The target is a CZB domain-containing protein from Methylophaga.

Target sequence: MQKIILMASTASFLNTVKLDHAVWKNQIYAAIDTENYQFSVNDHTQCRLGEWYYRGAGASEYVALNNFKAIEKPHEQVHVSGKAAIQAAANGDKAETLNMLSAMEHASIQVVSAIDDLLDEYFNQLHRYSK

Starting minibinder sequence: SAAALAALLLAALPALLRLARRMPGTEEQKNPLKEIVKFPYEQIESIDDDEEVEEYKEEFEENLEEFREFMRREERRQRRR

The predicted pose of the binder on its target:
Amino acid sequence: MQKIILMASTASFLNTVKLDHAVWKNQIYAAIDTENYQFSVNDHTQCRLGEWYYRGAGASEYVALNNFKAIEKPHEQVHVSGKAAIQAAANGDKAETLNMLSAMEHASIQVVSAIDDLLDEYFNQLHRYSK
Amino acid sequence: SAAALAALLLAALPALLRLARRMPGTEEQKNPLKEIVKFPYEQIESIDDDEEVEEYKEEFEENLEEFREFMRREERRQRRR
Repeated sequence: MQKIILMASTASFLNTVKLDHAVWKNQIYAAIDTENYQFSVNDHTQCRLGEWYYRGAGASEYVALNNFKAIEKPHEQVHVSGKAAIQAAANGDKAETLNMLSAMEHASIQVVSAIDDLLDEYFNQLHRYSK
Repeated sequence: SAAALAALLLAALPALLRLARRMPGTEEQKNPLKEIVKFPYEQIESIDDDEEVEEYKEEFEENLEEFREFMRREERRQRRR
């Protein structure tokens, strides 16, 4: 009975997480642009996606799905690369700054892809069992 | 919302242009700069169309062309010097 409500809530949340990471990335760019190298960024376990993934409904409801597992590595890479970009900029290493920003953006699209694949997998499984 | 996501992705391009101007590129830096803009472009293009998102996509394309023009001018300047 509540599976459709749970799915709609999960889909709404995961699409909101895309906004969170867009904001997070813009904070990285702003920190480097304004030379605010002491700007503190959360790691991948401390954001809303991380809380959902490790300690929330993600961990309890979706851990067996392959597309759930596929989120972890690129999600960690976004946060690690963004933090590394600020550190490289603080050290005056312009080439490494750009390399880490590129890695951050590449990992970011992989997170979005993994989220979209998870939603498709979950939705298709729900439809299969509901029929 | 989809429009909010499109607006946030668009907001990254002016900051990227400012960063590129502060970090005069060697040939090694050209590919990372192209990659930094390529992935946000792919993300915004994947958003389902409606009228409001389409306006943001058009503005994104305009800012991206400005960024590409900047990169071309930098290449010409480096070759002349």

Nothing here was measured: all structures and effects on binding are a model's predictions.

Design 1 makes the binder mutations Ser1Asn, Arg22Met and Phe39Tyr. Ser1 grazes target Leu19, Arg22 forms salt bridges with target Asp33 and Glu35, and Phe39 rests on target Glu105, His106 and Ile109. Against the reference (the best design so far, here the start), is this a gain, a loss or neutral for binding?

Result: A predicted loss, so the start remains the reference. The model cannot place this binder reliably, and no single mutation can be blamed.

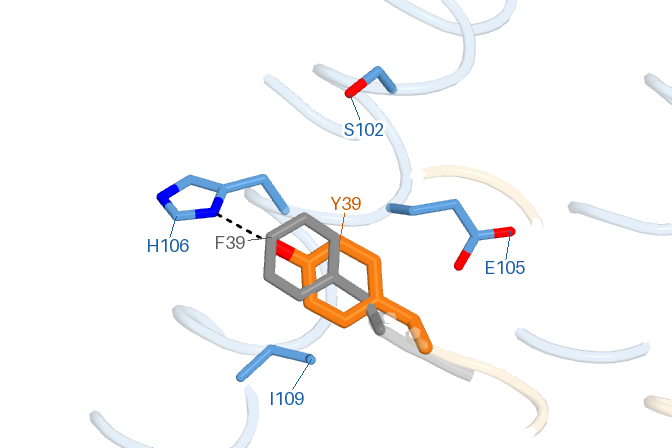
Phe39Tyr near target Glu105, His106 and Ile109, with the old side chain gray, the new one orange and target residues blue. These views use one predicted model apiece and draw its polar contacts as dashes; the description keeps to bonds found in a majority of the models.

Design 2 makes Ala15Phe in helix 1, where alanine only brushes target Tyr29. Does binding rise?

Result: Yes, it is predicted to rise, and this becomes the reference. Phe15 lies against target Tyr29, Ala30 and Asp33. Covering that patch with a larger side chain apparently outweighs the loss of binder Arg22's salt bridge to target Glu35.

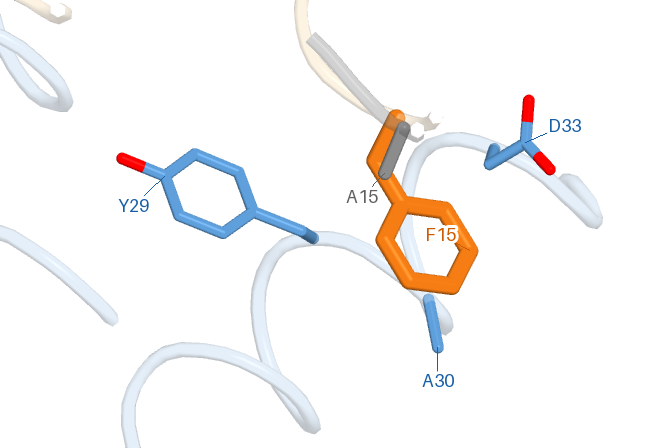
Ala15Phe beside target Tyr29, Ala30 and Asp33.

Design 3 makes Pro32Leu in helix 2, where proline touches target Leu98. Is binding better, or not?

Result: Not better; the prediction is about unchanged, and the reference stays. Leucine reaches target Asn99 as well as Leu98, to no evident benefit.

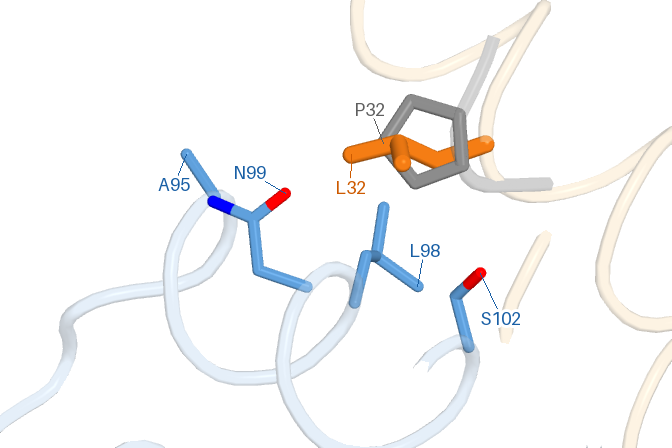
Pro32Leu near target Leu98 and Asn99.

Design 4 combines Leu8Ala and Leu16Val in helix 1. Leu8 contacts target Ala22 and Val23, and its backbone hydrogen-bonds to target Asn26. Leu16 leans on target Tyr29. Does the pair weaken or strengthen the association?

Result: It strengthens the modelled association greatly, and both mutations are kept. Ala8 retains only the backbone bond, while Val16 still meets target Tyr29. Binder Ala4 replaces binder Leu5 against target Leu19, and the binder's own Leu19 reaches target Tyr29. Smaller side chains may let the helix settle better, though their separate contributions are unknown.

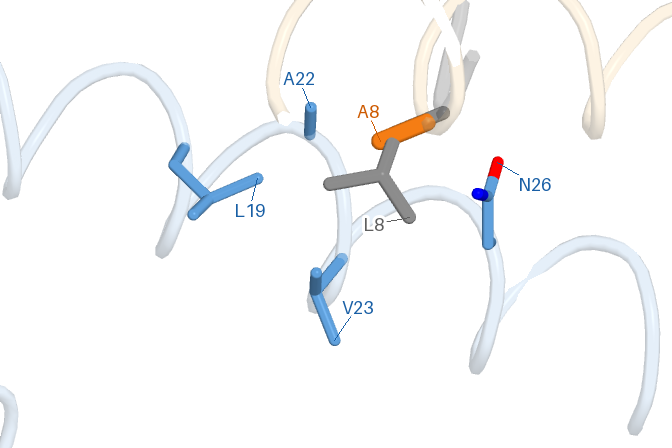
Leu8Ala among target Leu19, Ala22, Val23 and Asn26.

Design 5 combines Leu5Thr and Ala12Gly in helix 1. Leu5 sits against target Lys18, and Ala12 against target Tyr29. Does this variant bind more tightly or more loosely than the reference?

Result: Far more loosely, the model predicts, so both are dropped. Thr5 hydrogen-bonds to target Lys18 and touches target Val112, but Gly12 scarcely reaches target Asn26 and Tyr29, and binder Ile36 loses its contact with that tyrosine. Glycine may leave a gap and loosen the helix, although threonine could share the blame.

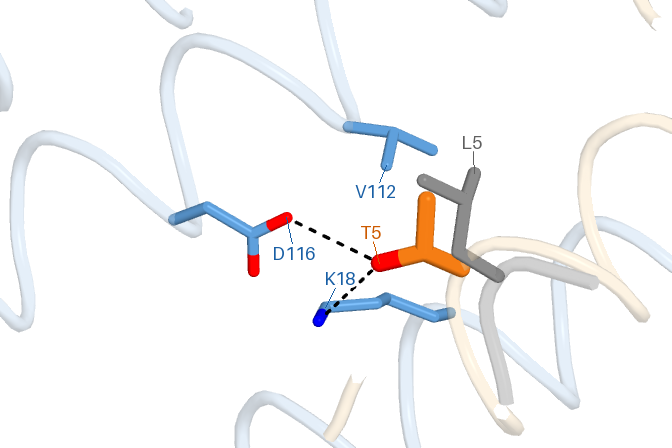
Leu5Thr near target Lys18, Val112 and Asp116, with the old binder overlaid on the new pose.

Design 6 combines Ala4Asp in helix 1 with Pro32Tyr in helix 2. Ala4 touches target Leu19, and Pro32 touches target Leu98. Is this a gain, a loss or neutral?

Result: A large predicted loss, and neither is kept. No dependable bound arrangement emerges. Placing charged aspartate against a leucine could be costly, but this design does not separate the mutations.

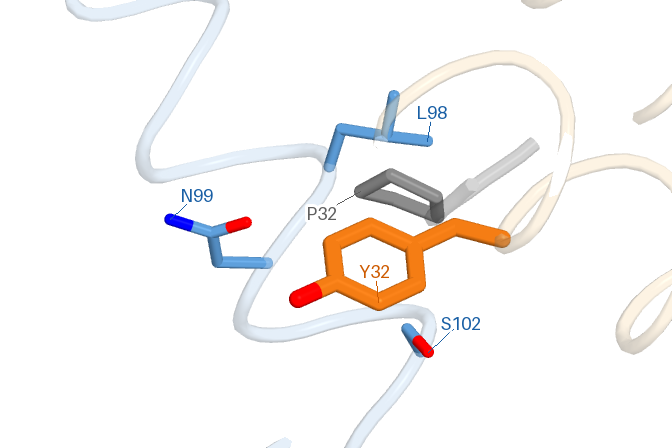
Pro32Tyr near target Leu98, Asn99 and Ser102.

Design 7 combines Phe15Ala and Val16Ala. Both original residues contact target Tyr29, and Phe15 also covers target Ala30 and Asp33. Does binding rise?

Result: No, predicted binding falls sharply, and the reference stands. Ala16 still touches target Tyr29, but Ala15 keeps only target Asp33. Uncovering that patch probably hurts, in line with design 2, though trimming position 16 may contribute.

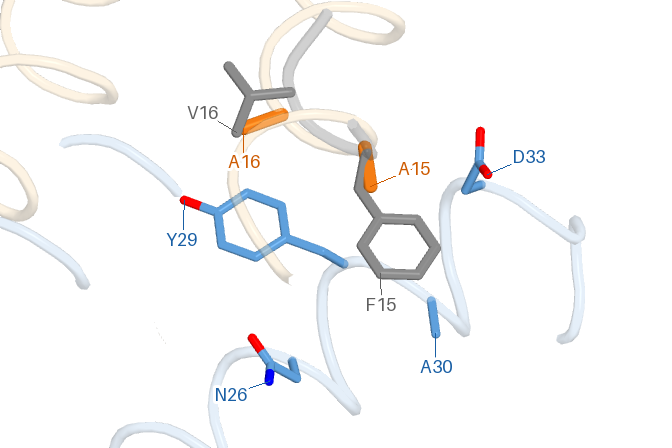
Phe15Ala and Val16Ala beside target Asn26, Tyr29, Ala30 and Asp33.

Design 8 repeats Pro32Leu, now with Ala8 and Val16 in the binder. The proline still rests on target Leu98. Is binding better this time, or not?

Result: Not better; computed binding is much the same, so proline stays. Leucine again adds contact with target Asn99, which seems to be worth little.

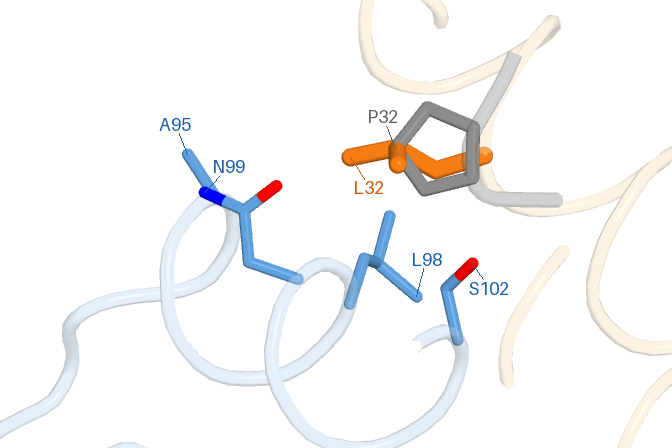
Pro32Leu among target Ala95, Leu98, Asn99 and Ser102.

Design 9 makes Pro40Leu in helix 2, where proline contacts target Glu105. Does it weaken or strengthen the association?

Result: It is predicted to strengthen it, and is carried forward. Leu40 touches the same glutamate, but binder Gln43 gains hydrogen bonds to target Lys25 and Glu105, and binder Glu42 meets target Ile109. Binder Leu19 and Ile36 lose contact with target Tyr29. Proline lacks the backbone NH that a helix uses for hydrogen bonding, so replacing it here may align the following turn better.

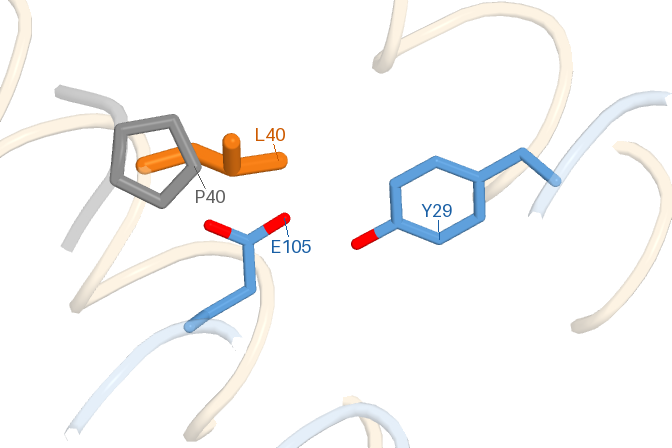
Pro40Leu near target Tyr29 and Glu105.

Design 10 makes Glu35Tyr in helix 2, replacing a glutamate that hydrogen-bonds to target Ser102. Does it bind more tightly or more loosely than the reference?

Result: Neither; it is expected to bind about as well and is not adopted. Tyrosine only skims the serine, suggesting that the hydrogen bond is dispensable.

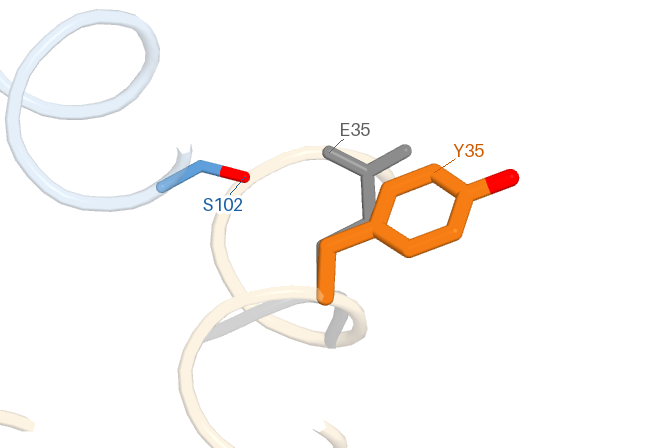
Glu35Tyr beside target Ser102.

Design 11 makes Glu42Gln in helix 2, where glutamate lies against target Ile109. Is this a gain, a loss or neutral?

Result: Neutral in the model, and glutamate stays. Glutamine keeps the contact, so the charge here probably matters little.

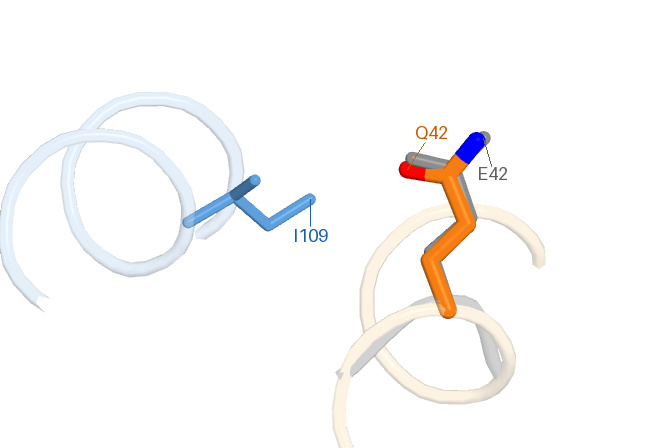
Glu42Gln beside target Ile109.

Design 12 makes Phe39Leu in helix 2, replacing the ring that spans target Glu105, His106 and Ile109. Does binding rise?

Result: No, predicted binding stays flat, and the reference holds. Leucine covers the same residues, so a ring appears unnecessary. Binder Glu35 and Glu42 let go of target Ser102 and Ile109 respectively, while binder Arg22 gains a hydrogen bond to the backbone of target Asp33.

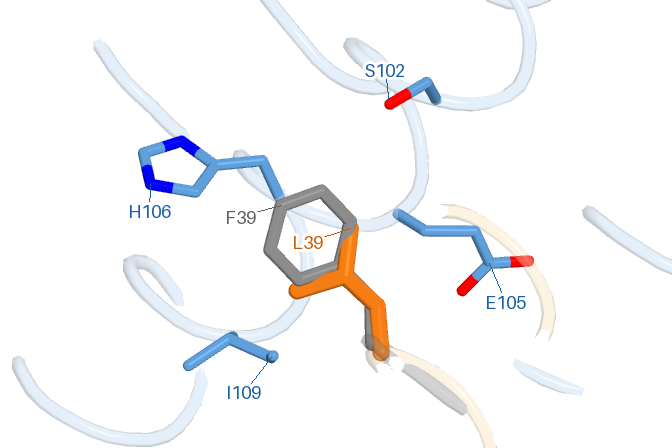
Phe39Leu near target Glu105, His106 and Ile109.

Design 13 combines Phe15Tyr, Arg22Lys and Pro32Leu. Phe15 covers target Tyr29, Ala30 and Asp33. Arg22 has a salt bridge to target Asp33 and a backbone hydrogen bond to target Lys94. Pro32 by now touches target Leu98 and Asn99. Is binding better, or not?

Result: Better, according to the prediction, and all three enter the reference. Tyr15 and Leu32 keep their predecessors' contacts. Lys22 retains the salt bridge and hydrogen-bonds to the backbone of target Asp33, while the bond to target Lys94 goes. Pro32Leu alone was neutral earlier, which hints at the helix 1 mutations, but neither is isolated.

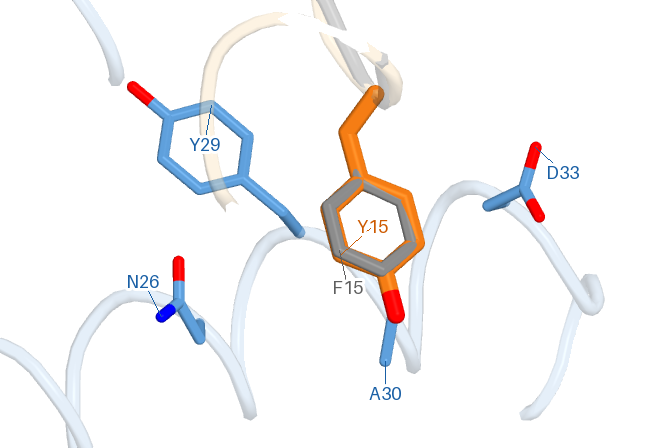
Phe15Tyr beside target Tyr29, Ala30 and Asp33.

Design 14 makes Leu9Ile in helix 1, where leucine has only glancing contact with target Ala22 and Lys25. Does it weaken or strengthen the association?

Result: It does neither in the model and is set aside. Isoleucine makes no lasting contact with the target, and there was probably little to lose.

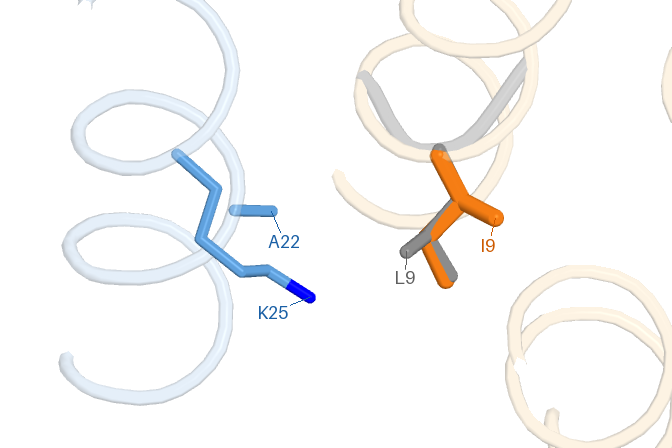
Leu9Ile near target Ala22 and Lys25.

Design 15 makes Leu32Tyr, where leucine rests on target Leu98 and Asn99. Does it bind more tightly or more loosely than the reference?

Result: Neither; predicted binding is similar, and leucine stays. Tyrosine keeps those contacts and adds target Ala95. This tolerance points toward Ala4Asp as the trouble in design 6, although the surrounding binder differs.

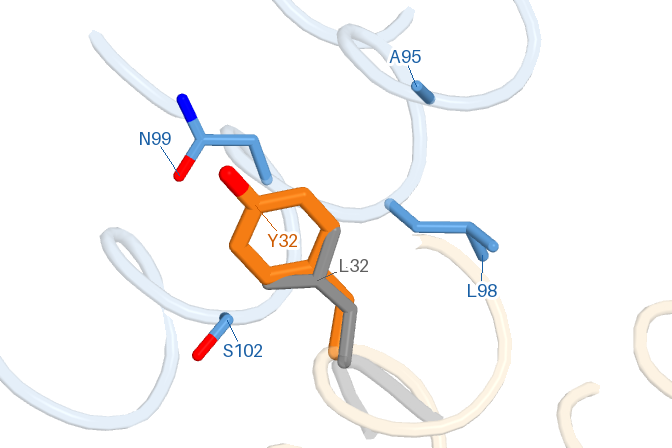
Leu32Tyr near target Ala95, Leu98 and Asn99.

Design 16 makes Tyr15Met, replacing the ring over target Tyr29, Ala30 and Asp33. Is this a gain, a loss or neutral?

Result: Neutral, as computed, so tyrosine is retained. Methionine still covers target Tyr29 and Ala30 but trades target Asp33 for Asn26, and binder Glu42 loses touch with target Ile109. Bulk seems to matter more here than aromatic character.

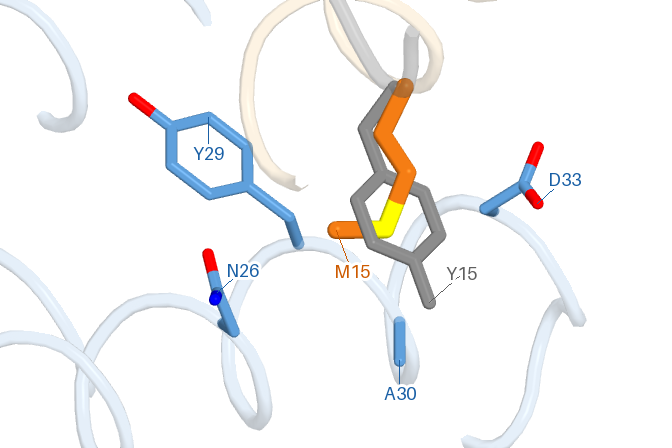
Tyr15Met among target Asn26, Tyr29, Ala30 and Asp33.

Design 17 makes Glu42Asp, shortening a side chain that contacts target Ile109. Does binding rise?

Result: No, it is predicted to stay level, and the reference is unchanged. Aspartate hardly reaches the isoleucine, suggesting that this contact is minor.

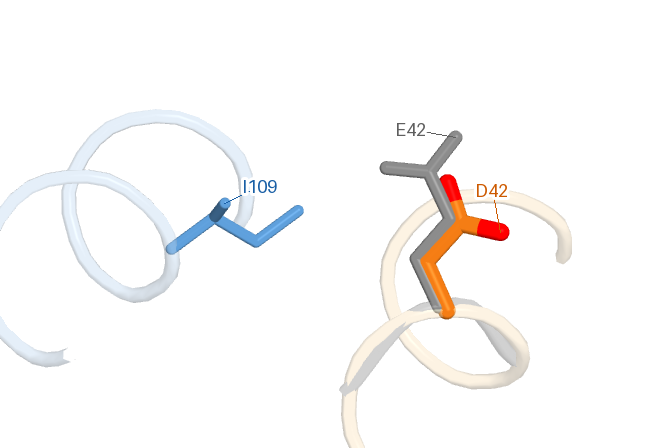
Glu42Asp beside target Ile109.

The best overall is design 13, which is predicted to bind far better than the start. It carries Leu8Ala, Ala15Tyr, Leu16Val, Arg22Lys, Pro32Leu and Pro40Leu.

Final sequence: SAAALAAALLAALPYVLRLARKMPGTEEQKNLLKEIVKFLYEQIESIDDDEEVEEYKEEFEENLEEFREFMRREERRQRRR

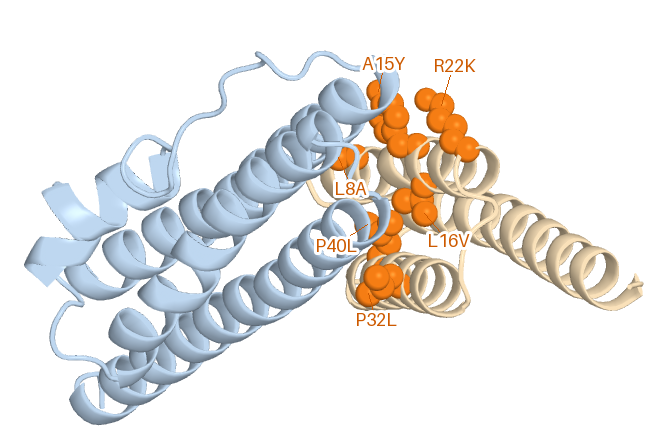
The final complex, with the target pale blue, the binder pale orange and side chains that differ from the start as orange spheres.

On binder helix 1, the predictions favor a bulky residue at position 15 (tyrosine, phenylalanine or methionine) over target Tyr29 and Ala30, along with the smaller pair Ala8 and Val16. The favored binder also keeps Ala4, Leu5 and Ala12 against target Leu19, Lys18 and Tyr29 respectively, and positive side chains at 18 and 22 facing target Asp33.

Further along the binder, Met23, Leu33 and Ile36 gather around target Leu98, though they were never varied. The predictions favor phenylalanine or leucine at 39 and leucine over proline at 40, with binder Gln43 hydrogen-bonding to target Lys25 and Glu105. Binder positions 9, 32, 35 and 42 tolerate the single mutations tried. The combinations to avoid, by the same predictions, are Phe15Ala with Val16Ala, Leu5Thr with Ala12Gly, Ala4Asp with Pro32Tyr, and Ser1Asn with Arg22Met and Phe39Tyr.